# Fitting a minibinder to a Streptomyces DUF6461 protein

How does a small protein cover a surface where charged, polar and oily groups lie side by side? Burying a hydrophobic side chain can be favorable, but every polar group stripped of water needs a new partner. That is the problem at this site on a DUF6461 domain-containing protein from an unclassified Streptomyces, where strands and loops present arginines, aspartates, leucines and a tryptophan. Nothing here was measured: the structures and all effects on binding are a model's predictions.

The target, possibly one domain of a longer protein: MDVQFIYREFGMAAFTLAPTTPEDLLHHLGVAQAAAVSNILSDLHDEEAGFLAARAVSPDWSIAIETNGETGWIGCTSHLMQALSERCGTVYSTCFTDEDARLLIARDGGILFGLDIHTGNRWGHSDDEAIDEQLAQVGFHLGSLRAMDPRLKDMRTIDRTDVAFAAVSGHTLNSCLGVTGWIGGVAQR

The starting 65-residue minibinder: MKIKVTVKNKGRYYDDDFEKKTVDLEVELEIEEDEWKEIEDEEIINFRAEIGGKEQNVSGKVKKV

Predicted complex (target, then binder):
């Protein structure tokens, strides 16, 4: 399973990367009881809005995925990201559809940075210039009238999203995705 | 050499809750002439503008004559 397959099958997705366990991540996103997922693609395909699945990416990091954003993206909700970041440190989230693609970073209970992947428009007054430098190295020139190199503008939205996500988080979306180790459930509203 | 360019269109920005907003705006930008020549009609550009007394990062389409 890779991000290109997810985009092709669902046309949209959201991801939340956090320095905690899959169980803790899902709990703070509103999943009261997570269960083992034997076939991640089947569960993502047939589940209602509010289903989240998560897996360990490394000993310290976990990723959550959503593929039904009919009622919004739970893992990209500002107040949930803020609360999660207050507990565990820096939290990254990203989402995409054909019409919307965003990247958010939360740290220590606040939203540190936001990026509109379609336009290169940034949100936030972060004093952490490291994020702007990381994005500049891959072709996002935040603060310029023309915020993206032509190579980025020519990419498919999903590829540009992964470039941005990897630049700030150190993880590609594909490196976080696998077929095993998923737990999941429907979030309480 | 810098020139002054007026952007008058619907600008888009994100508010403090990271909610996308649209506003009718007219702003004057100082821009290098050679940079302006390379910007295409209907290209989305990014700039800072004051909206409701607060400076925001705004995206808007350029309409060239």
């Amino acid at each position: 399973m890779d991000v290109q397959f997810i985009y092709r099958e669902f046309g949209m997705a959201a991801f939340t990367l956090a320095p905690t366990t899959p169980e803790d991540l899902l709990h703070h996103l509103g999943v009261a009881q997570a269960a083992a997922v034997s076939n991640i693609l089947s569960d993502l395909h047939d589940e209602e809005a509010g289903f989240l699945a998560a897996r360990a990416v490394s000993p310290d990091w976990s990723i959550a995925i959503e593929t039904n954003g009919e009622t919004g993206w739970i893992g990209c909700t500002s107040h949930l990201m803020q609360a999660l970041s207050e507990r565990c440190g820096t939290v990254y989230s990203t989402c995409f559809t054909d019409e919307d693609a965003r990247l958010l970073i939360a740290r220590d209970g606040g939203i540190l940075f936001g990026l509109d992947i379609h336009t290169g428009n940034r949100w936030g007054h972060s004093d952490d210039e490291a994020i702007d430098e990381q994005l500049a190295q891959v072709g996002f020139h935040l603060g310029s009238l023309r915020a993206m190199d032509p190579r980025l503008k020519d990419m498919r939205t999903i590829d540009r999203t992964d470039v941005a996500f990897a630049a700030v988080s150190g993880h590609t979306l594909n490196s976080c995705l696998g077929v095993t180790g998923w737990i999941g459930g429907v979030a309480q509203r | 050499m810098k020139i002054k360019v007026t952007v008058k269109n619907k600008g888009r920005y994100y508010d403090d809750d990271f909610e996308k907003k649209t506003v009718d705006l007219e702003v004057e930008l100082e821009i290098e002439e050679d940079e302006w020549k390379e910007i295409e009609d209907e290209e989305i550009i990014n700039f800072r503008a004051e909206i409701g007394g607060k400076e925001q990062n705004v995206s808007g389409k350029v309409k060239k004559v």

Every edit is made in the binder, and each mutant is compared with the parent sequence, meaning the best design so far.

## 1. Positions 18, 35, 47 and 57

What happens with F to I at position 18, E to I at 35, F to W at 47 and N to Q at 57? The mutant ranks far lower, and the model cannot place it reliably on the target.

In the parent sequence, F18 rests on the target's W123, E35 lies against its L145, and F47 grazes that same leucine. The binder's N57 hydrogen-bonds to the target's N121 and the backbone of R122. A longer glutamine might misalign that pairing, but no single edit can be blamed.

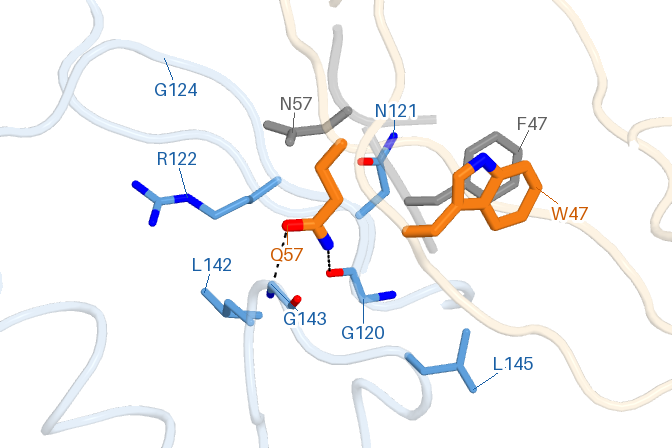
N to Q at 57 and F to W at 47 near the target's N121, R122 and L145, with old side chains gray, new ones orange and target residues blue. These views use one predicted model apiece and draw its polar contacts as dashes; the description keeps to bonds found in a majority of the models.

## 2. Positions 18, 29, 43 and 58

How about F to Y at position 18, L to N at 29, E to L at 43 and V to I at 58? Predicted affinity decreases sharply, and no dependable complex emerges.

The binder's E43 forms salt bridges with the target's R146 and K153, which leucine cannot do. F18, which meets the target's W123, acquires a hydroxyl, while L29 and V58 only brush its L145 and N121, respectively. Losing the charge is a plausible cause, though it is not isolated.

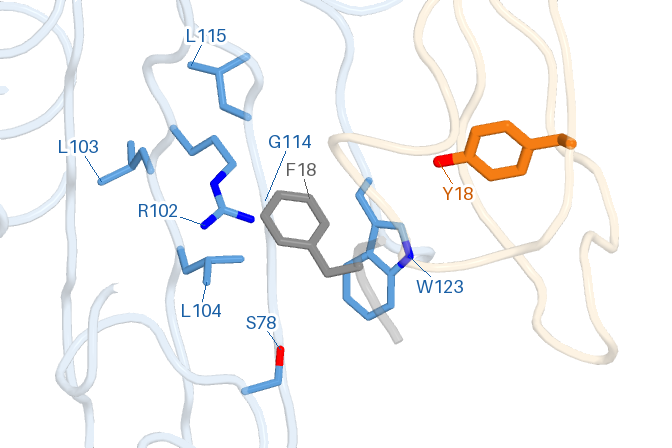
F to Y at 18, laid onto the earlier design's pose, near the target's R102, L104 and W123.

## 3. Position 9

Does N to G at position 9 matter? The mutant ranks about level with the parent sequence, which stays. Neither residue at this spot on the binder's first strand keeps contact with the target, so removing the amide sacrifices no interaction there.

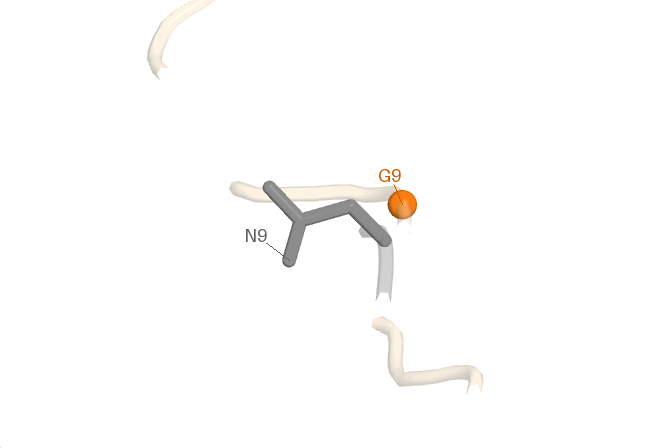
N to G at 9, with no target residue close enough to draw.

## 4. Position 58

What does V to I at position 58 do alone? Predicted affinity is essentially unchanged, and valine stays. Both residues on this fourth strand merely skim the target's N121, and both are hydrophobic and beta-branched, a shape that suits strands. This edit is therefore unlikely to explain mutant 2 by itself.

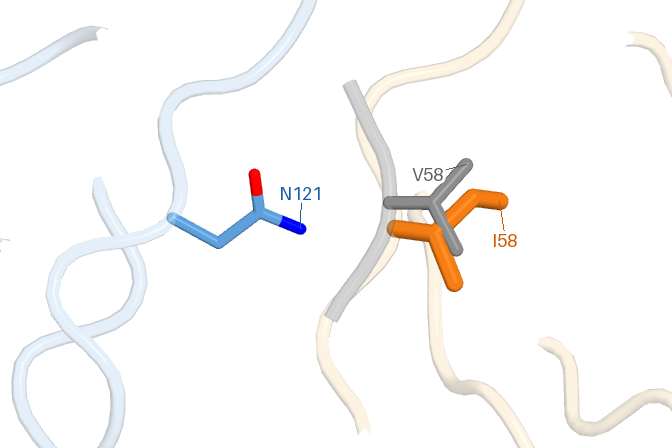
V to I at 58 beside the target's N121.

## 5. Positions 12, 33, 42 and 59

What follows from R to T at position 12, E to K at 33, E to G at 42 and S to A at 59? The predicted effect is positive, and all four edits enter the parent sequence.

S59 lay against the target's T119, and A59 reaches N121 as well. Position 12 stays at the fringe of N121, while 33 and 42 make no lasting contact. Elsewhere, the binder's N46 gains hydrogen bonds to the side chain and backbone of N121, and its K20 loses a salt bridge to the target's D100. A snugger fit around N121 may be responsible, but the credit belongs to the group.

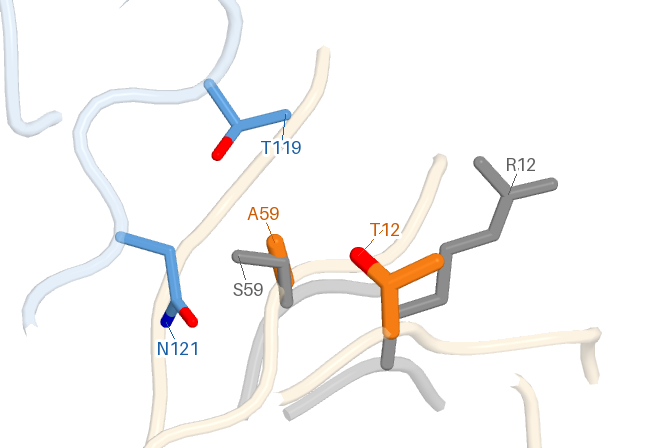
S to A at 59 and R to T at 12, with the target's T119 and N121.

## 6. Position 35

What comes of E to L at position 35, in the binder's helix? The predicted effect is neutral, and the edit is set aside. Glutamate here now only grazes the target's L145, whereas leucine leans on R146. The binder's D15 also loses a backbone hydrogen bond to the target's W123, so gain and loss may cancel.

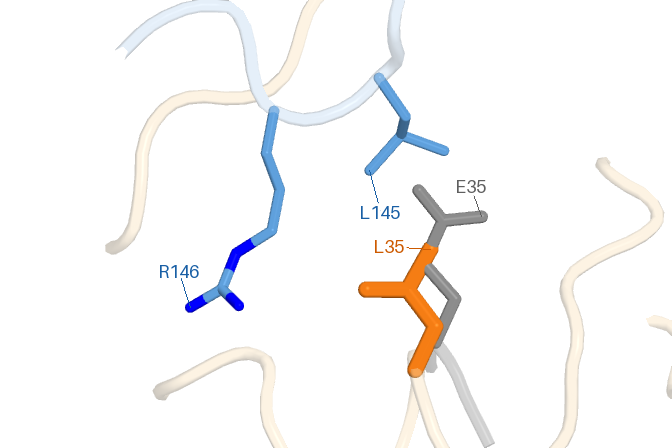
E to L at 35 near the target's L145 and R146.

## 7. Position 18

And F to S at position 18, on the second strand? This edit is predicted to improve binding, and it is carried forward.

The phenyl ring lay against the target's R102, L104, G114 and W123. Serine still touches W123, now hydrogen-bonds to it, and bonds to R102 through its own backbone. The backbone of the binder's D17 gains a hydrogen bond to the target's S78, although D15 loses its bond to W123 and N46 its packing against N121. A small polar residue probably lets this stretch settle where directed bonds repay the lost hydrophobic contact.

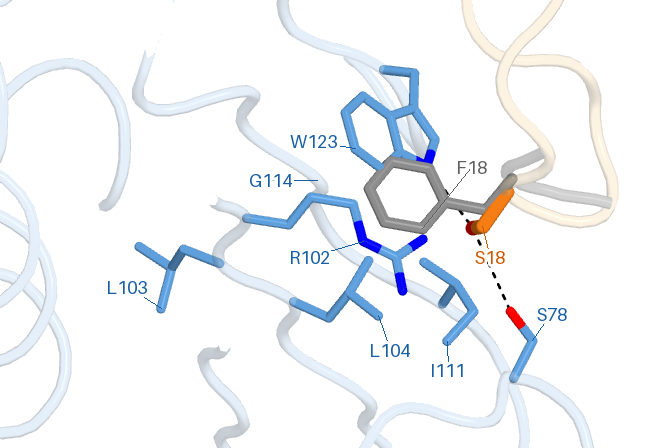
F to S at 18 among the target's S78, R102, L104 and W123.

## 8. Position 4

What should we expect from K to L at position 4? By the model, the mutant is far less likely to bind, and its placement is uncertain. K4, on the first strand, has no stable contact with the target, so the interface offers no explanation. The binder's own fold may be affected.

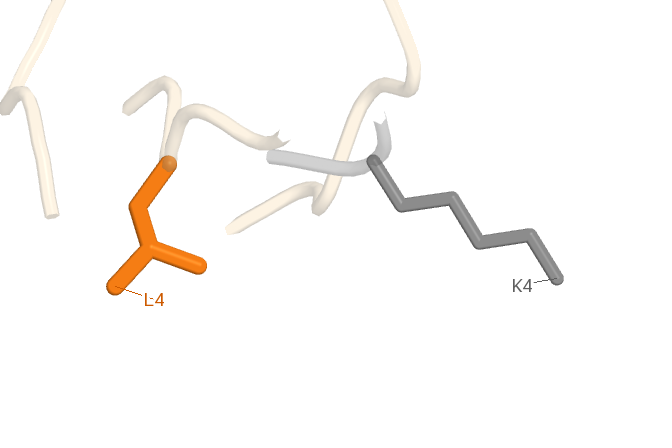
K to L at 4, laid onto the earlier design's pose, with no target residue close enough to draw.

## 9. Position 39

Does I to L at position 39 make a difference? The ranking hardly moves, and isoleucine remains. From this loop, either isomer lies against the target's R146, whose hydrocarbon stem suits a nonpolar neighbor. The binder's E35 gains contact with the target's L145, and E38 a backbone hydrogen bond to R146, without a net predicted benefit.

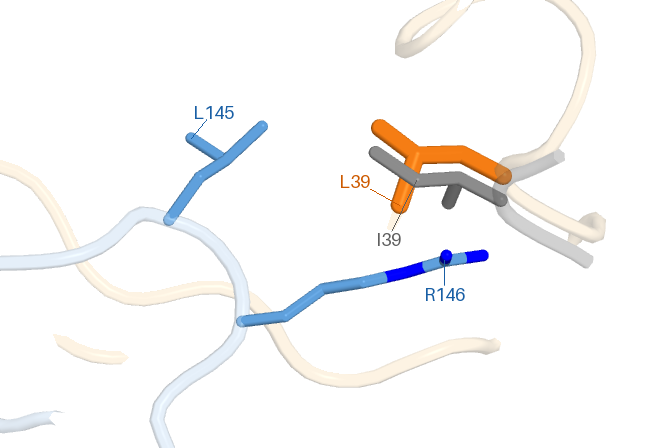
I to L at 39 beside the target's L145 and R146.

## 10. Positions 13, 44, 57 and 58

How does the binder take Y to R at position 13, I to A at 44, N to R at 57 and V to M at 58? The predicted effect is strongly negative, with no trustworthy binding geometry.

In the parent sequence, I44 covers the target's T119, N57 bonds to its N121 and R122, and Y13 and V58 lightly touch N121. Alanine offers less cover, and the added arginines might be repelled by R122. These causes cannot be separated.

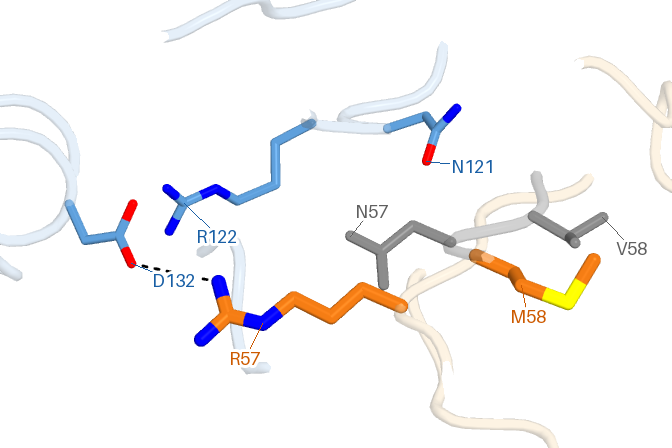
N to R at 57 and V to M at 58, with the target's N121, R122 and D132.

## 11. Position 35

What does E to L at position 35 do now that the binder carries S18? Once more, predicted affinity holds steady, and glutamate is kept. A faint contact with the target's L145 gives way to an equally faint one with R146, while the binder's E38 adds a backbone hydrogen bond to that arginine. The position seems to accept either residue.

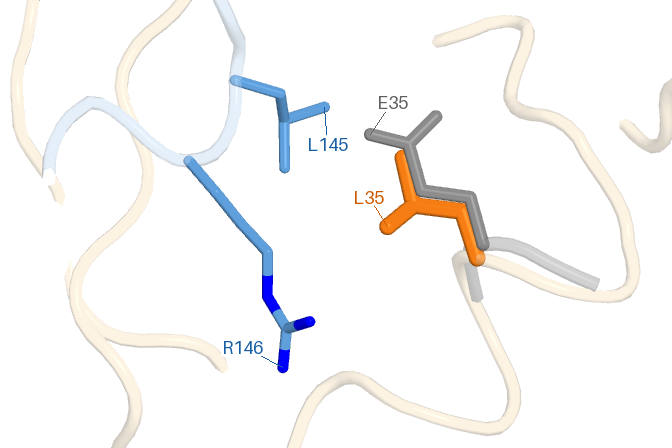
E to L at 35, with the target's L145 and R146.

## 12. Position 14

What is the effect of Y to I at position 14, on the first strand? It is predicted to impair binding severely.

The tyrosine sits against the target's R102, D116 and W123 and hydrogen-bonds to D116. Isoleucine retains only the W123 contact, and the bond from the binder's D17 to the target's S78 disappears too. This mixed patch apparently needs what tyrosine combines: a broad ring and a hydroxyl that can donate to a carboxylate.

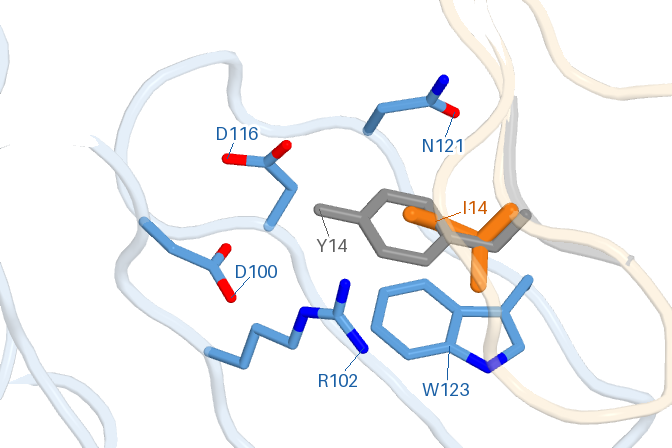
Y to I at 14 near the target's R102, D116 and W123.

## 13. Position 60

Where does G to Y at position 60 lead? The mutant ranks higher and becomes the parent sequence.

Neither residue makes steady contact with the target, though the binder's N46 regains its packing against the target's N121. The benefit looks indirect. Glycine is flexible and a poor strand former, so tyrosine may steady the fourth strand, which carries N57 and A59.

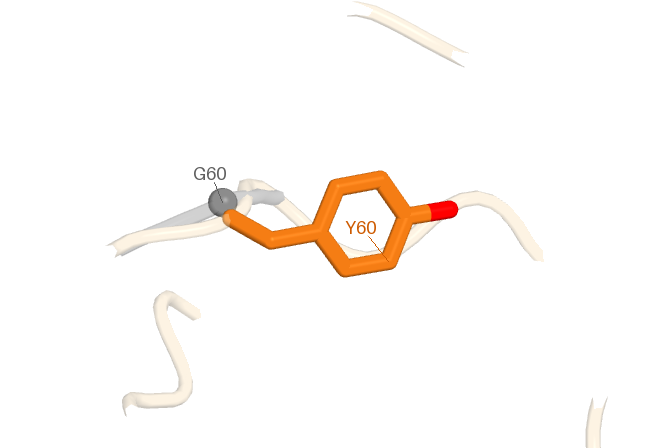
G to Y at 60, with no target residue close enough to draw.

## 14. Position 58

What about V to S at position 58? Predicted affinity decreases steeply, so valine stays.

The contacts do not account for this: serine skims the target's N121 as valine does, and the binder's N46 even gains a hydrogen bond to the backbone of N121. Since isoleucine is tolerated here, a branched hydrophobic residue probably supports the binder's own structure.

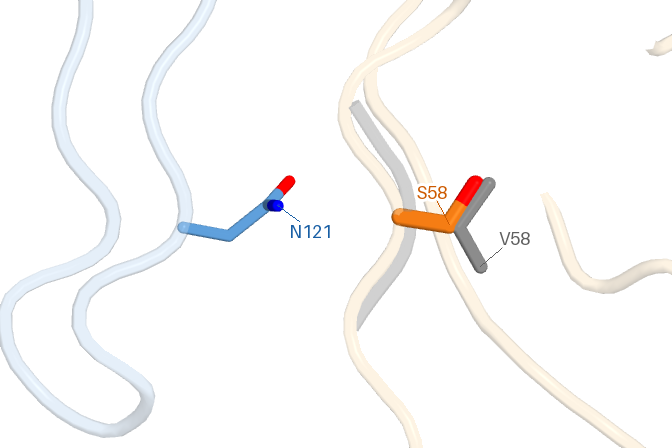
V to S at 58 beside the target's N121.

## 15. Position 52

Does G to D at position 52 shift the prediction? The mutant is about as likely to bind, by the model, and is not adopted. This binder loop stays clear of the target with either residue, leaving the new charge without a partner there.

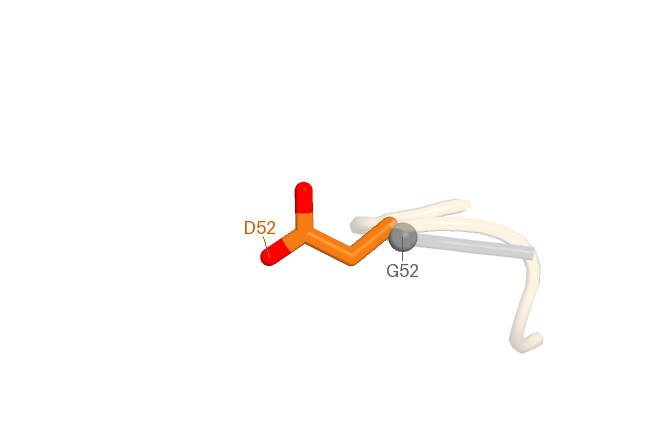
G to D at 52, with no target residue close enough to draw.

## 16. Position 37

What does reversing a charge, K to D at position 37, do? It leaves the rank much the same, and lysine remains. Neither residue at this helix position engages the target. A new contact between the binder's D16 and the target's H125 brings no evident advantage.

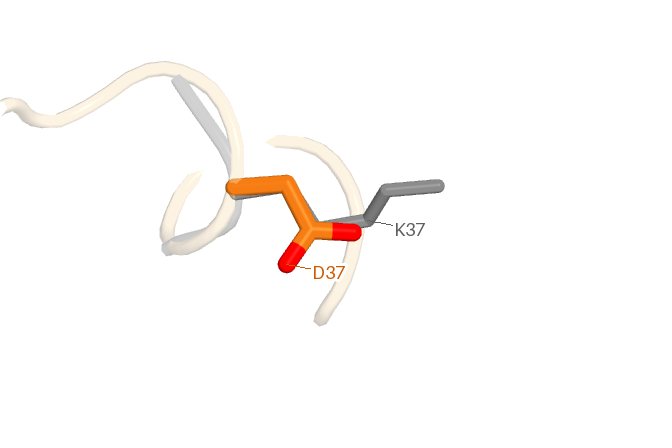
K to D at 37, with no target residue close enough to draw.

## 17. Positions 1, 18, 27 and 31

What results from M to S at position 1, S to F at 18, V to I at 27 and I to V at 31? The mutant ranks lower.

Positions 1 and 27 stay off the interface, and V31 touches the target's L145 as I31 does. At 18, serine's hydrogen bonds to the target's S78, R102 and W123 are exchanged for ring contacts with I111 and W123, and the binder's D17 lets go of S78. Given mutant 7, the returning phenylalanine is the likeliest cause, though the other edits may contribute.

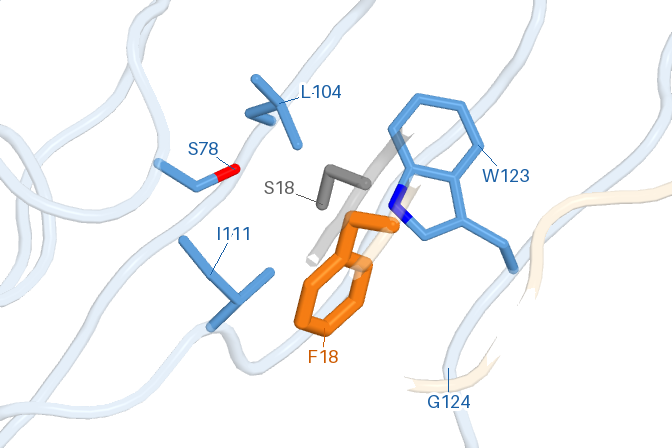
S to F at 18 near the target's S78, I111 and W123.

## 18. Positions 17, 18, 35 and 45

How do D to N at position 17, S to V at 18, E to D at 35 and I to S at 45 fare? Together they are predicted to impair binding greatly, and the model finds no convincing way to dock the mutant.

In the parent sequence, D17 and S18 bond to the target's S78, while E35 and I45 lie against its L145. Valine lacks serine's hydroxyl, and aspartate and serine offer L145 less nonpolar surface. Either region, or both, could be responsible.

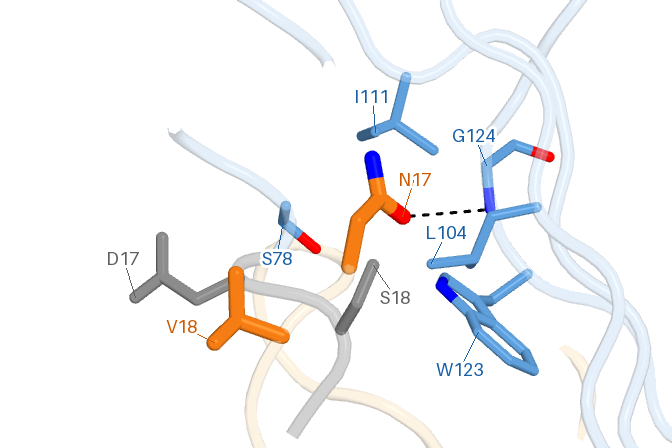
S to V at 18 and D to N at 17, with the target's S78, L104 and W123.

## What this target asks of a binder

The best design is mutant 13, which ranks far higher than the start and has a confidently predicted interface. It carries T12, S18, K33, G42, A59 and Y60.

Its sequence: MKIKVTVKNKGTYYDDDSEKKTVDLEVELEIEKDEWKEIEDGEIINFRAEIGGKEQNVAYKVKKV

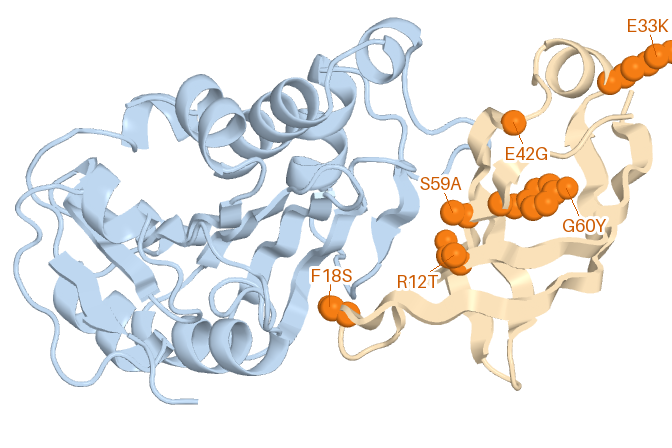
The final complex, with the target pale blue, the binder pale orange and side chains that differ from the start as orange spheres.

Around the target's W123, the predictions favor tyrosine at binder position 14, bonding to D116, and small, polar serine at 18, which joins the backbone of D17 in bonding to S78. The binder's K20 supplies a positive charge for D116.

Along the target's T119 to R122, the modelled interface relies on hydrogen bonds from the binder's N46 and N57, flanked by nonpolar I44 and A59. N46 also pairs backbone to backbone with the target's L145, which the binder's I31, I39 and I45 cover, helped by E35. Acidic E38 and E43 meet the target's R146, and E43 also reaches K153. Most of these roles are inferred from contacts rather than single edits.

The predictions also favor tyrosine over glycine at 60 and valine or isoleucine at 58, probably for the binder's own structure. They argue against isoleucine at 14, phenylalanine at 18, serine at 58 and leucine at 4, and against assuming that a residue is free to change because it does not touch the target.